A proline sits partway along a strand of our target, a repressor domain protein, and the starting nanobody reached it with all three of its binding loops. Every structure and binding effect you will meet here was predicted by computer, and none was measured at the bench.

Here is the target: MTENNKTMVTVFESKDFGKVRTVDIDNKIYFCGSDVAKALGYSRPADAITSHCKGVCVLPTPSAGGVQKTKFISEGDVYRLIAHSKLPSAERFESWIFDEVLPTIHKTGSYIAAGSEKTMN

And the starting nanobody: QVQLVESGGGSVQAGGSLRLSCAASGSTSSIILMGWYRQAPGKQRELVAAIWSNGETNYADFVKGRFTISRDNAKNTVYLQMNSLKPEDTAVYYCKAEGVYRIYKPDDYDYWGQGTQVTVSS

Predicted structure:
């Protein structure tokens, strides 16, 4: 059976922090590095990722012009970016990610596991 | 290490149809994207269509609904159904496979086929 409207990237949106793209790789949740760095107020997201992140993956993602190689970071890397952020709202960003985004991903099954159902909302 | 074998190219009159196939073999477990590019003489290689392992697709604007990409996951094979072919579609069509690349590892997960000629005569 084929689910033709599935997307590889799940996007979470906050009025305060904008859009954060996520992917599930081998039952681990990864976050678009530049989306997180921008939400945390880093003026140079690519430099922040290089300086602070340890679990970076690059994968092809859909884009308006076709296919784009995009950097994704681990959950631990999100913590590393939060810890080095000077943004006063970094604690609210942490709460949003860990109290809302991650539980939603886990509950809705946006990861692929053997025998699990996938729930879209 | 991944090998890509294209088939299904050939010559057809304008308005006709062709179906391209690309079978992937070898260490295919890390591949998450397969697709088709084309290159006409004197032009740069350009994306035609791509399909991700989850079934999501992307098409170049010039396709305009004439081509359909599909995937048979059991066979690690991707198909390009080309309908309403035009002389402008004449090109060598290349299959490409892409995987996840981890920074600080030397692995390269971008692989290309040898190409298959498509010729559309008016």
């Amino acid at each position: 059976m084929t689910e033709n409207n599935k997307t590889m990237v799940t996007v979470f949106e906050s009025k305060d922090f904008g859009k954060v793209r996520t992917v599930d790789i081998d039952n681990k949740i990864y976050f678009c590095g530049s989306d997180v760095a921008k939400a945390l107020g880093y003026s140079r997201p690519a430099d922040a990722i290089t300086s602070h992140c340890k679990g970076v993956c690059v994968l092809p993602t859909p884009s308006a012009g076709g296919v784009q190689k995009t950097k994704f970071i681990s959950e631990g890397d999100v913590y590393r970016l939060i810890a080095h952020s000077k943004l006063p709202s970094a604690e609210r960003f942490e709460s949003w990610i860990f109290d809302e985004v991650l539980p939603t991903i886990h509950k809705t099954g946006s990861y692929i596991a053997a025998g699990s159902e996938k729930t879209m909302n | 290490q991944v090998q890509l074998v294209e088939s299904g190219g050939g010559s057809v009159q304008a308005g006709g149809s062709l179906r391209l196939s690309c079978a992937a073999s070898g260490s295919t477990s890390s591949i998450i994207l397969m697709g088709w590019y084309r290159q006409a003489p004197g032009k740069q290689r350009e994306l035609v269509a791509a399909i991700w392992s989850n079934g999501e697709t992307n098409y170049a604007d010039f396709v305009k609904g004439r081509f359909t990409i599909s995937r048979d996951n059991a066979k690690n094979t991707v198909y390009l159904q080309m309908n309403s072919l035009k002389p402008e579609d004449t090109a060598v069509y290349y299959c490409k496979a892409e995987g996840v690349y981890r920074i600080y590892k030397p692995d390269d997960y971008d692989y290309w086929g040898q190409g298959t000629q498509v010729t559309v005569s008016s």

Counting sequentially along each chain, that proline is the target's P60. Around it lay the binder's I32 and L33 from CDR1, W52 from CDR2 and E98 from CDR3. Each trial altered the best design so far, which I'll call the parent, and all substitutions were in the binder.

Trial 1 introduced I32L and I103M, and what we got was a decline in predicted binding. L32 still rested on the target's L59 and P60. But I103, in CDR3, had touched the target's V56, V58 and K71 and made a backbone hydrogen bond with V56, whereas methionine kept only the V56 packing. The binder also shifted, costing CDR2 two hydrogen bonds.

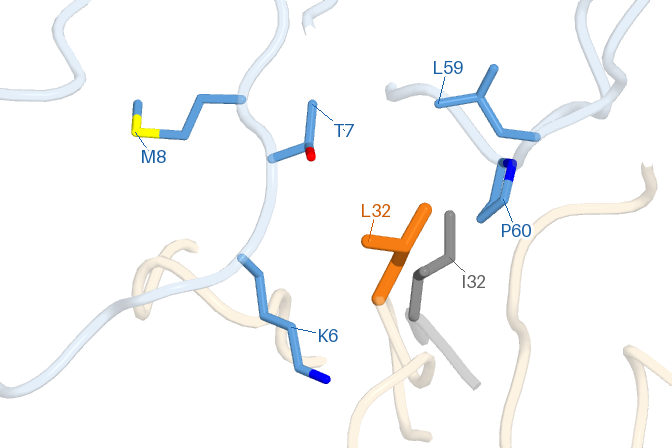
I32L beside the target's L59 and P60, with the old side chain gray, the new one orange and target residues blue. Dashes in these pictures mark polar contacts in a single prediction; the text counts only contacts that most of the models share.

In trial 2, computed binding after W52M and E98I was far worse than the parent's. The tryptophan had covered the target's M8, P60, T61, P62 and V67, and the glutamate had formed a salt bridge with its K69. A broad ring and a charge pair went together, and no reliable binding arrangement emerged to tell us which mattered more.

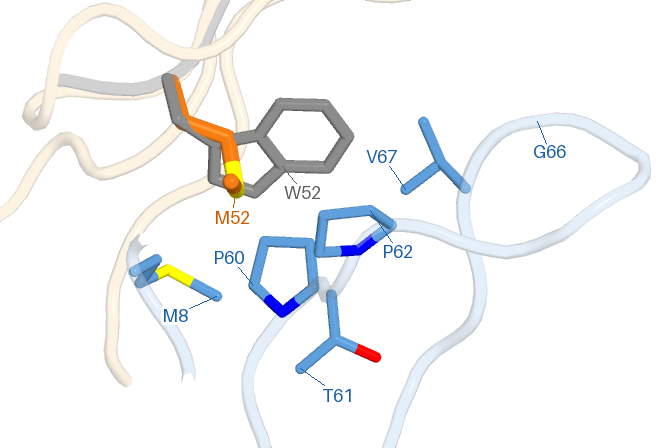
W52M laid onto the parent's pose, near the target's P60, T61, P62 and V67.

The predicted effect of I32F, Y101I and I103V, in trial 3, was weaker binding. The original residues had lined the target's strand from V56 to P60. Reshaping all three may have spoiled that fit, but the variant could not be placed with confidence.

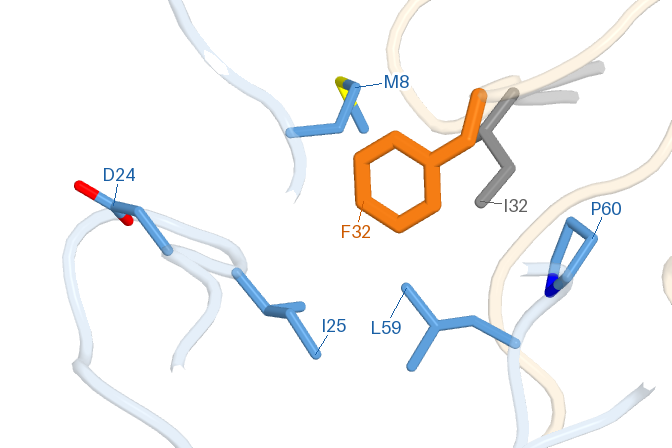
I32F near the target's I25, L59 and P60.

With W52F, N58A and Y101R included, the trial 4 binder was expected to outbind the parent. Phenylalanine still covered the target's P60, T61, P62 and V67, though it lost M8 and the hydrogen bond to P60. Alanine stayed against the target's G66 without asparagine's hydrogen bonds, and R101 kept the backbone bond to its V58. Elsewhere, the binder's R102 gained a salt bridge to the target's D26, while the target's K69 lost one with the binder's D110 and came close to its K96. These contacts don't readily explain the gain, but all three substitutions were carried forward.

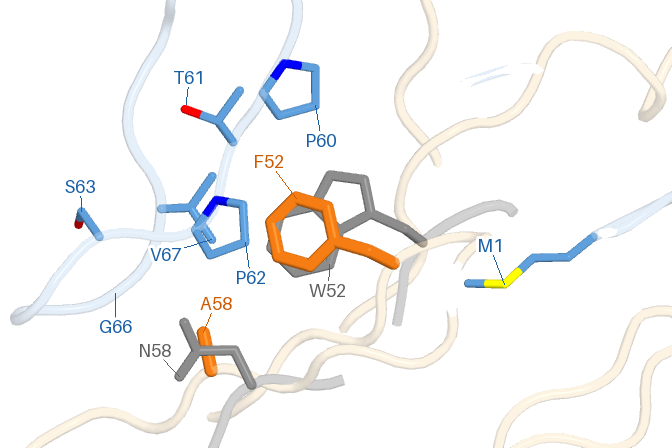
W52F and N58A along the target's P60, P62, G66 and V67.

Trial 5 brought in I51W, E98Q and I103M, and predicted binding fell steeply. Position 51 had no steady contact either way, and methionine this time preserved isoleucine's hold on the target's V56. Neutral glutamine still touched the target's P60 but lost the salt bridge to K69. That is a plausible cause, though the bulky tryptophan could also have disturbed CDR2.

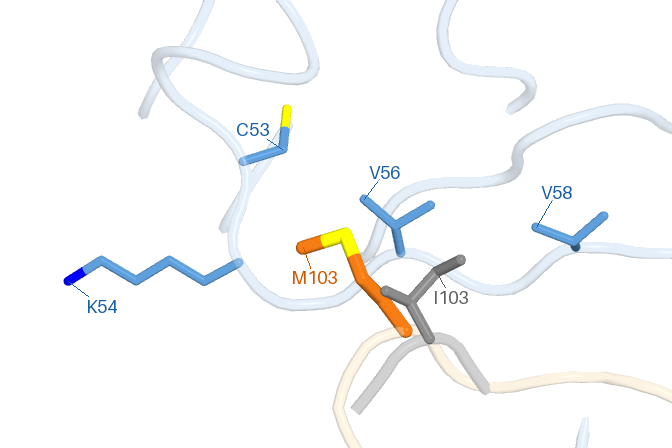
I103M near the target's V56 and V58.

After T28N and R102E, in trial 6, modelled binding was worse than the parent's. Position 28 stayed clear of the target. R102 had paired with the target's D26 and leaned on C57, while glutamate only grazed V56 and C57. An acid may have been unwelcome so near D26, even with the binder's D110 regaining its bridge to K69.

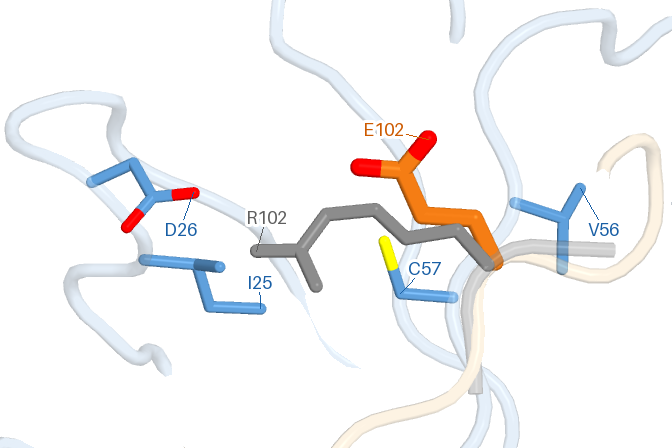
R102E near the target's D26, V56 and C57.

For T28D, S29P and I103R, in trial 7, the computed effect was much weaker binding. Neither CDR1 position had made steady contact, while I103 had lain against the target's V56. A charge on that greasy spot, or a proline constraining CDR1, could be responsible, but there was no dependable complex to inspect.

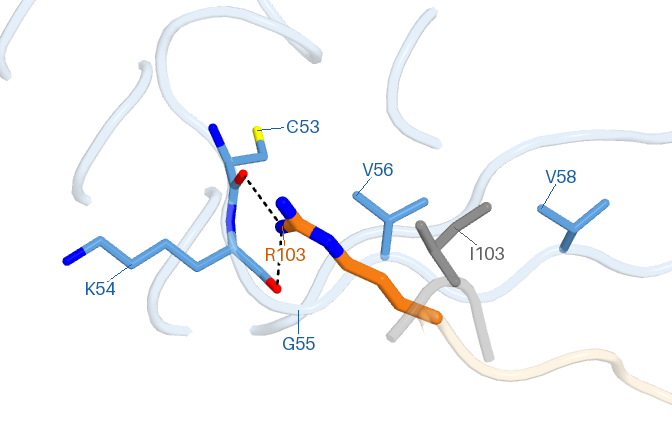
I103R near the target's G55, V56 and V58.

Carrying I51P and R102S, the trial 8 binder was predicted to track the parent closely. Position 51 again made no steady contact, and serine gave up the bridge to the target's D26. The binder shifted, its F52 leaving P60 and its Y104 finding hydrogen bonds to the target's backbone at C53 and V56. Perhaps those gains offset the losses. The parent stayed.

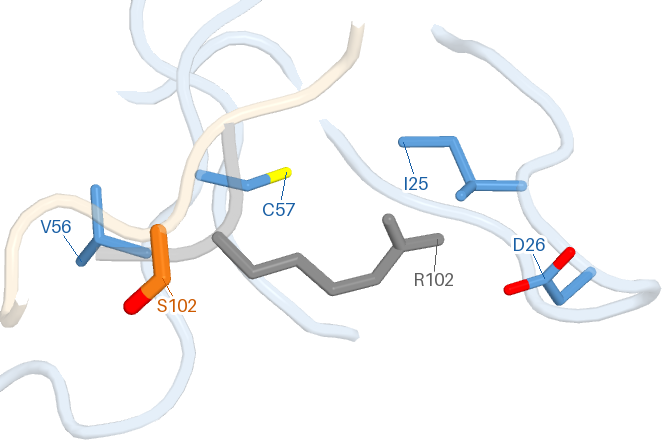
R102S near the target's D26, V56 and C57.

Trial 9 introduced A50R, A58T and R101L, and we got a large decline in computed binding. The two alanines had sat by the target's V67 and G66, and R101 had bonded to its V58 backbone. Arginine may have been too large for position 50, though without a trustworthy structure that remains a guess.

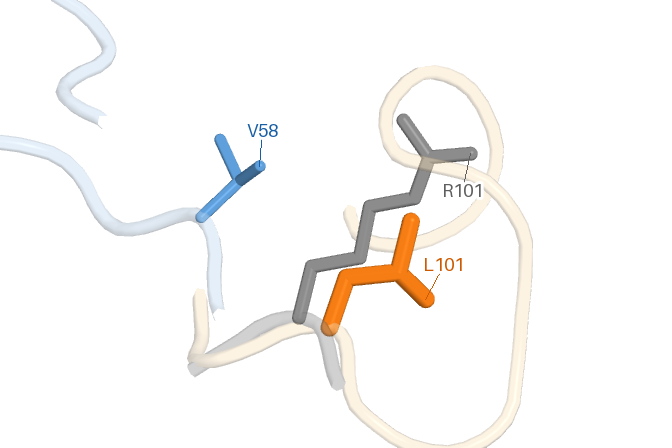
R101L beside the target's V58.

Predicted binding after V100P and R102F, in trial 10, was worse than the parent's. Proline kept valine's contact with the target's I25 but lost C57. Phenylalanine settled against the target's I25, Y30 and C57, a suitable surface for a ring, but gave up the D26 salt bridge. The new packing apparently did not cover the losses.

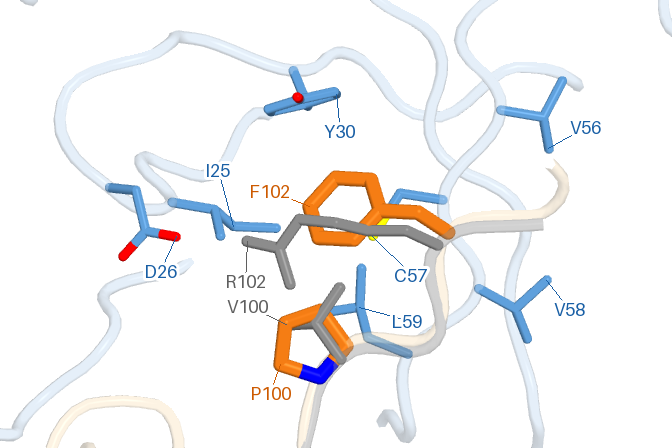
R102F and V100P near the target's I25, D26, Y30 and C57.

The predicted effect of S30R and V100P, in trial 11, was stronger binding. S30 had made no steady contact, whereas arginine reached from CDR1 to form a salt bridge with the target's D26. Proline now touched the target's I25 and L59. The binder's S29 and S53 also gained hydrogen bonds to the target's T7, with S53 resting on M8. This wider grip may explain the gain, and both substitutions were kept.

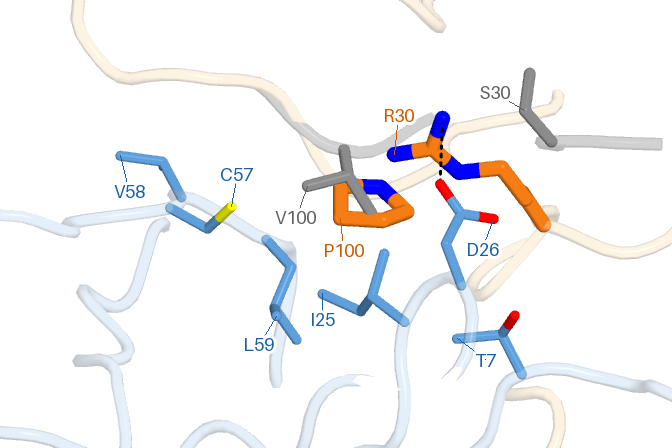
V100P and S30R near the target's T7, I25, D26 and L59.

With R102F and D110E included, the trial 12 binder was expected to outbind its parent. Position 110 made no steady contact before or after. R102 had by now only been brushing the target's V56, and phenylalanine again packed against I25, Y30 and C57. Compare trial 10: with the binder's R30 now holding D26, the ring probably added packing without costing a salt bridge, though D110E may have contributed. Both were carried forward.

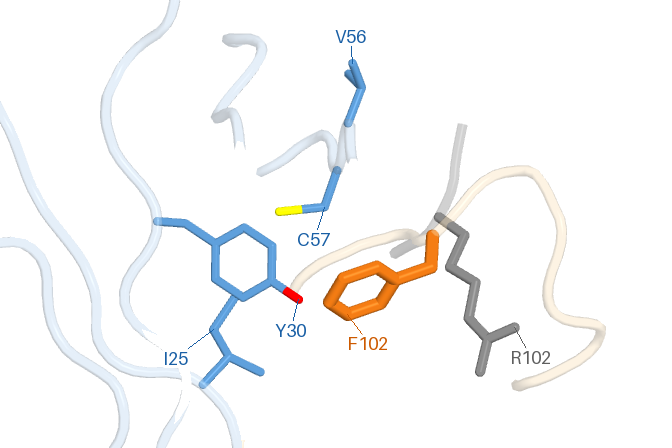
R102F against the target's I25, Y30 and C57.

Trial 13 introduced R30N and R101Y, and predicted binding declined. Asparagine replaced the salt bridge to the target's D26 with hydrogen bonds to D26 and T7. Tyrosine kept the backbone bond to the target's V58 and added packing there, while the binder's N54 lost its bond to V9. I would suspect the missing charge pair, though it wasn't tested alone.

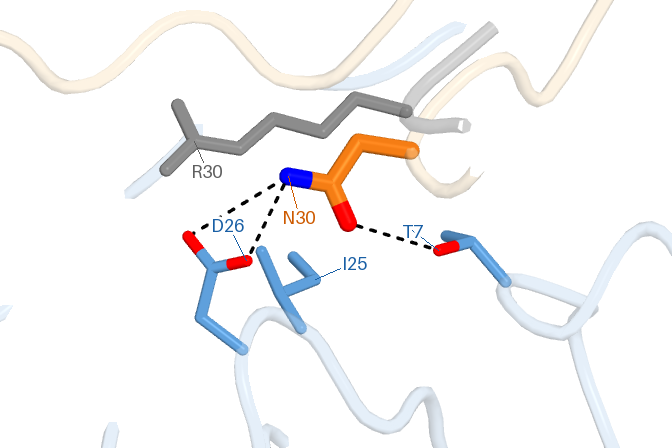
R30N near the target's T7 and D26.

In trial 14, computed binding after I31L, S53T and A58V was on par with the parent's. Leucine skimmed the target's T7 as isoleucine had, and threonine's hydroxyl-bearing side chain preserved serine's contacts with T7 and M8. Valine added the target's P62, while the binder's L47 lost V67. It looked like an even trade, and the parent stayed.

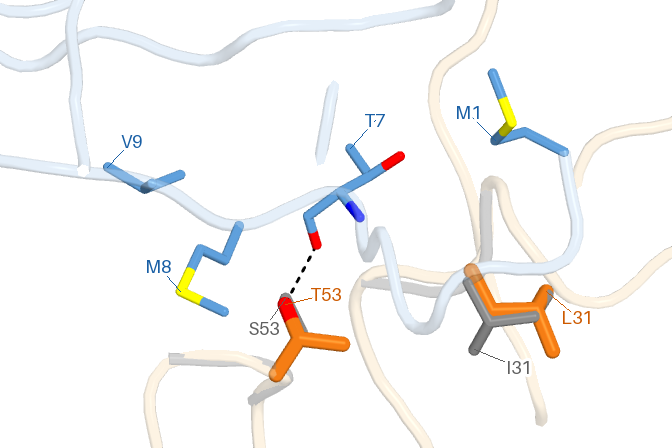
S53T and I31L near the target's T7 and M8.

The modelled effect of L33I and P100F, in trial 15, was much weaker binding. Isoleucine kept leucine's contacts with the target's P60 and V67, and phenylalanine added C57 to proline's I25 and L59. Yet the binder's S29 and S53 lost their bonds to T7, and its L47 left V67. The larger ring may have nudged the binder off those contacts.

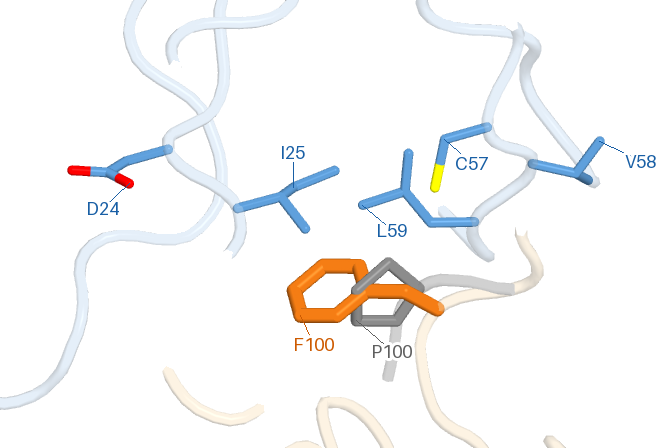
P100F near the target's I25, C57 and L59.

The best design overall was therefore that of trial 12, carrying S30R, W52F, N58A, V100P, Y101R, R102F and D110E. It was predicted to bind far better than the start, with moderate confidence in its interface.

Its sequence: QVQLVESGGGSVQAGGSLRLSCAASGSTSRIILMGWYRQAPGKQRELVAAIFSNGETAYADFVKGRFTISRDNAKNTVYLQMNSLKPEDTAVYYCKAEGPRFIYKPDDYEYWGQGTQVTVSS

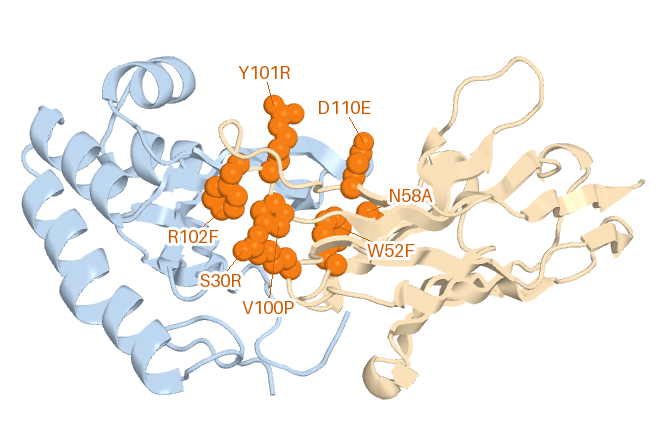
The final complex, target pale blue and binder pale orange, with side chains that differ from the start as orange spheres.

So what does this target want? The predictions favored nonpolar cover for its L59, P60, P62 and V67, supplied by the binder's I32, L33 and an aromatic residue at 52, with a small residue at 58 beside the target's G66. They favored two charge pairs, the binder's E98 with the target's K69 and the binder's R30 with its D26. Once that second pair was in place, they favored phenylalanine at 102 against the target's I25, Y30 and C57, alongside a compact proline at 100. Hydrogen bonds completed the grip, from the binder's backbone at 101 to the target's V58 and from positions 29 and 53 to its T7.

Remembering that substitutions always came in groups, the predictions argued against removing the acid at 98, putting one at 102, adding bulk at 50 or 100, and replacing I103.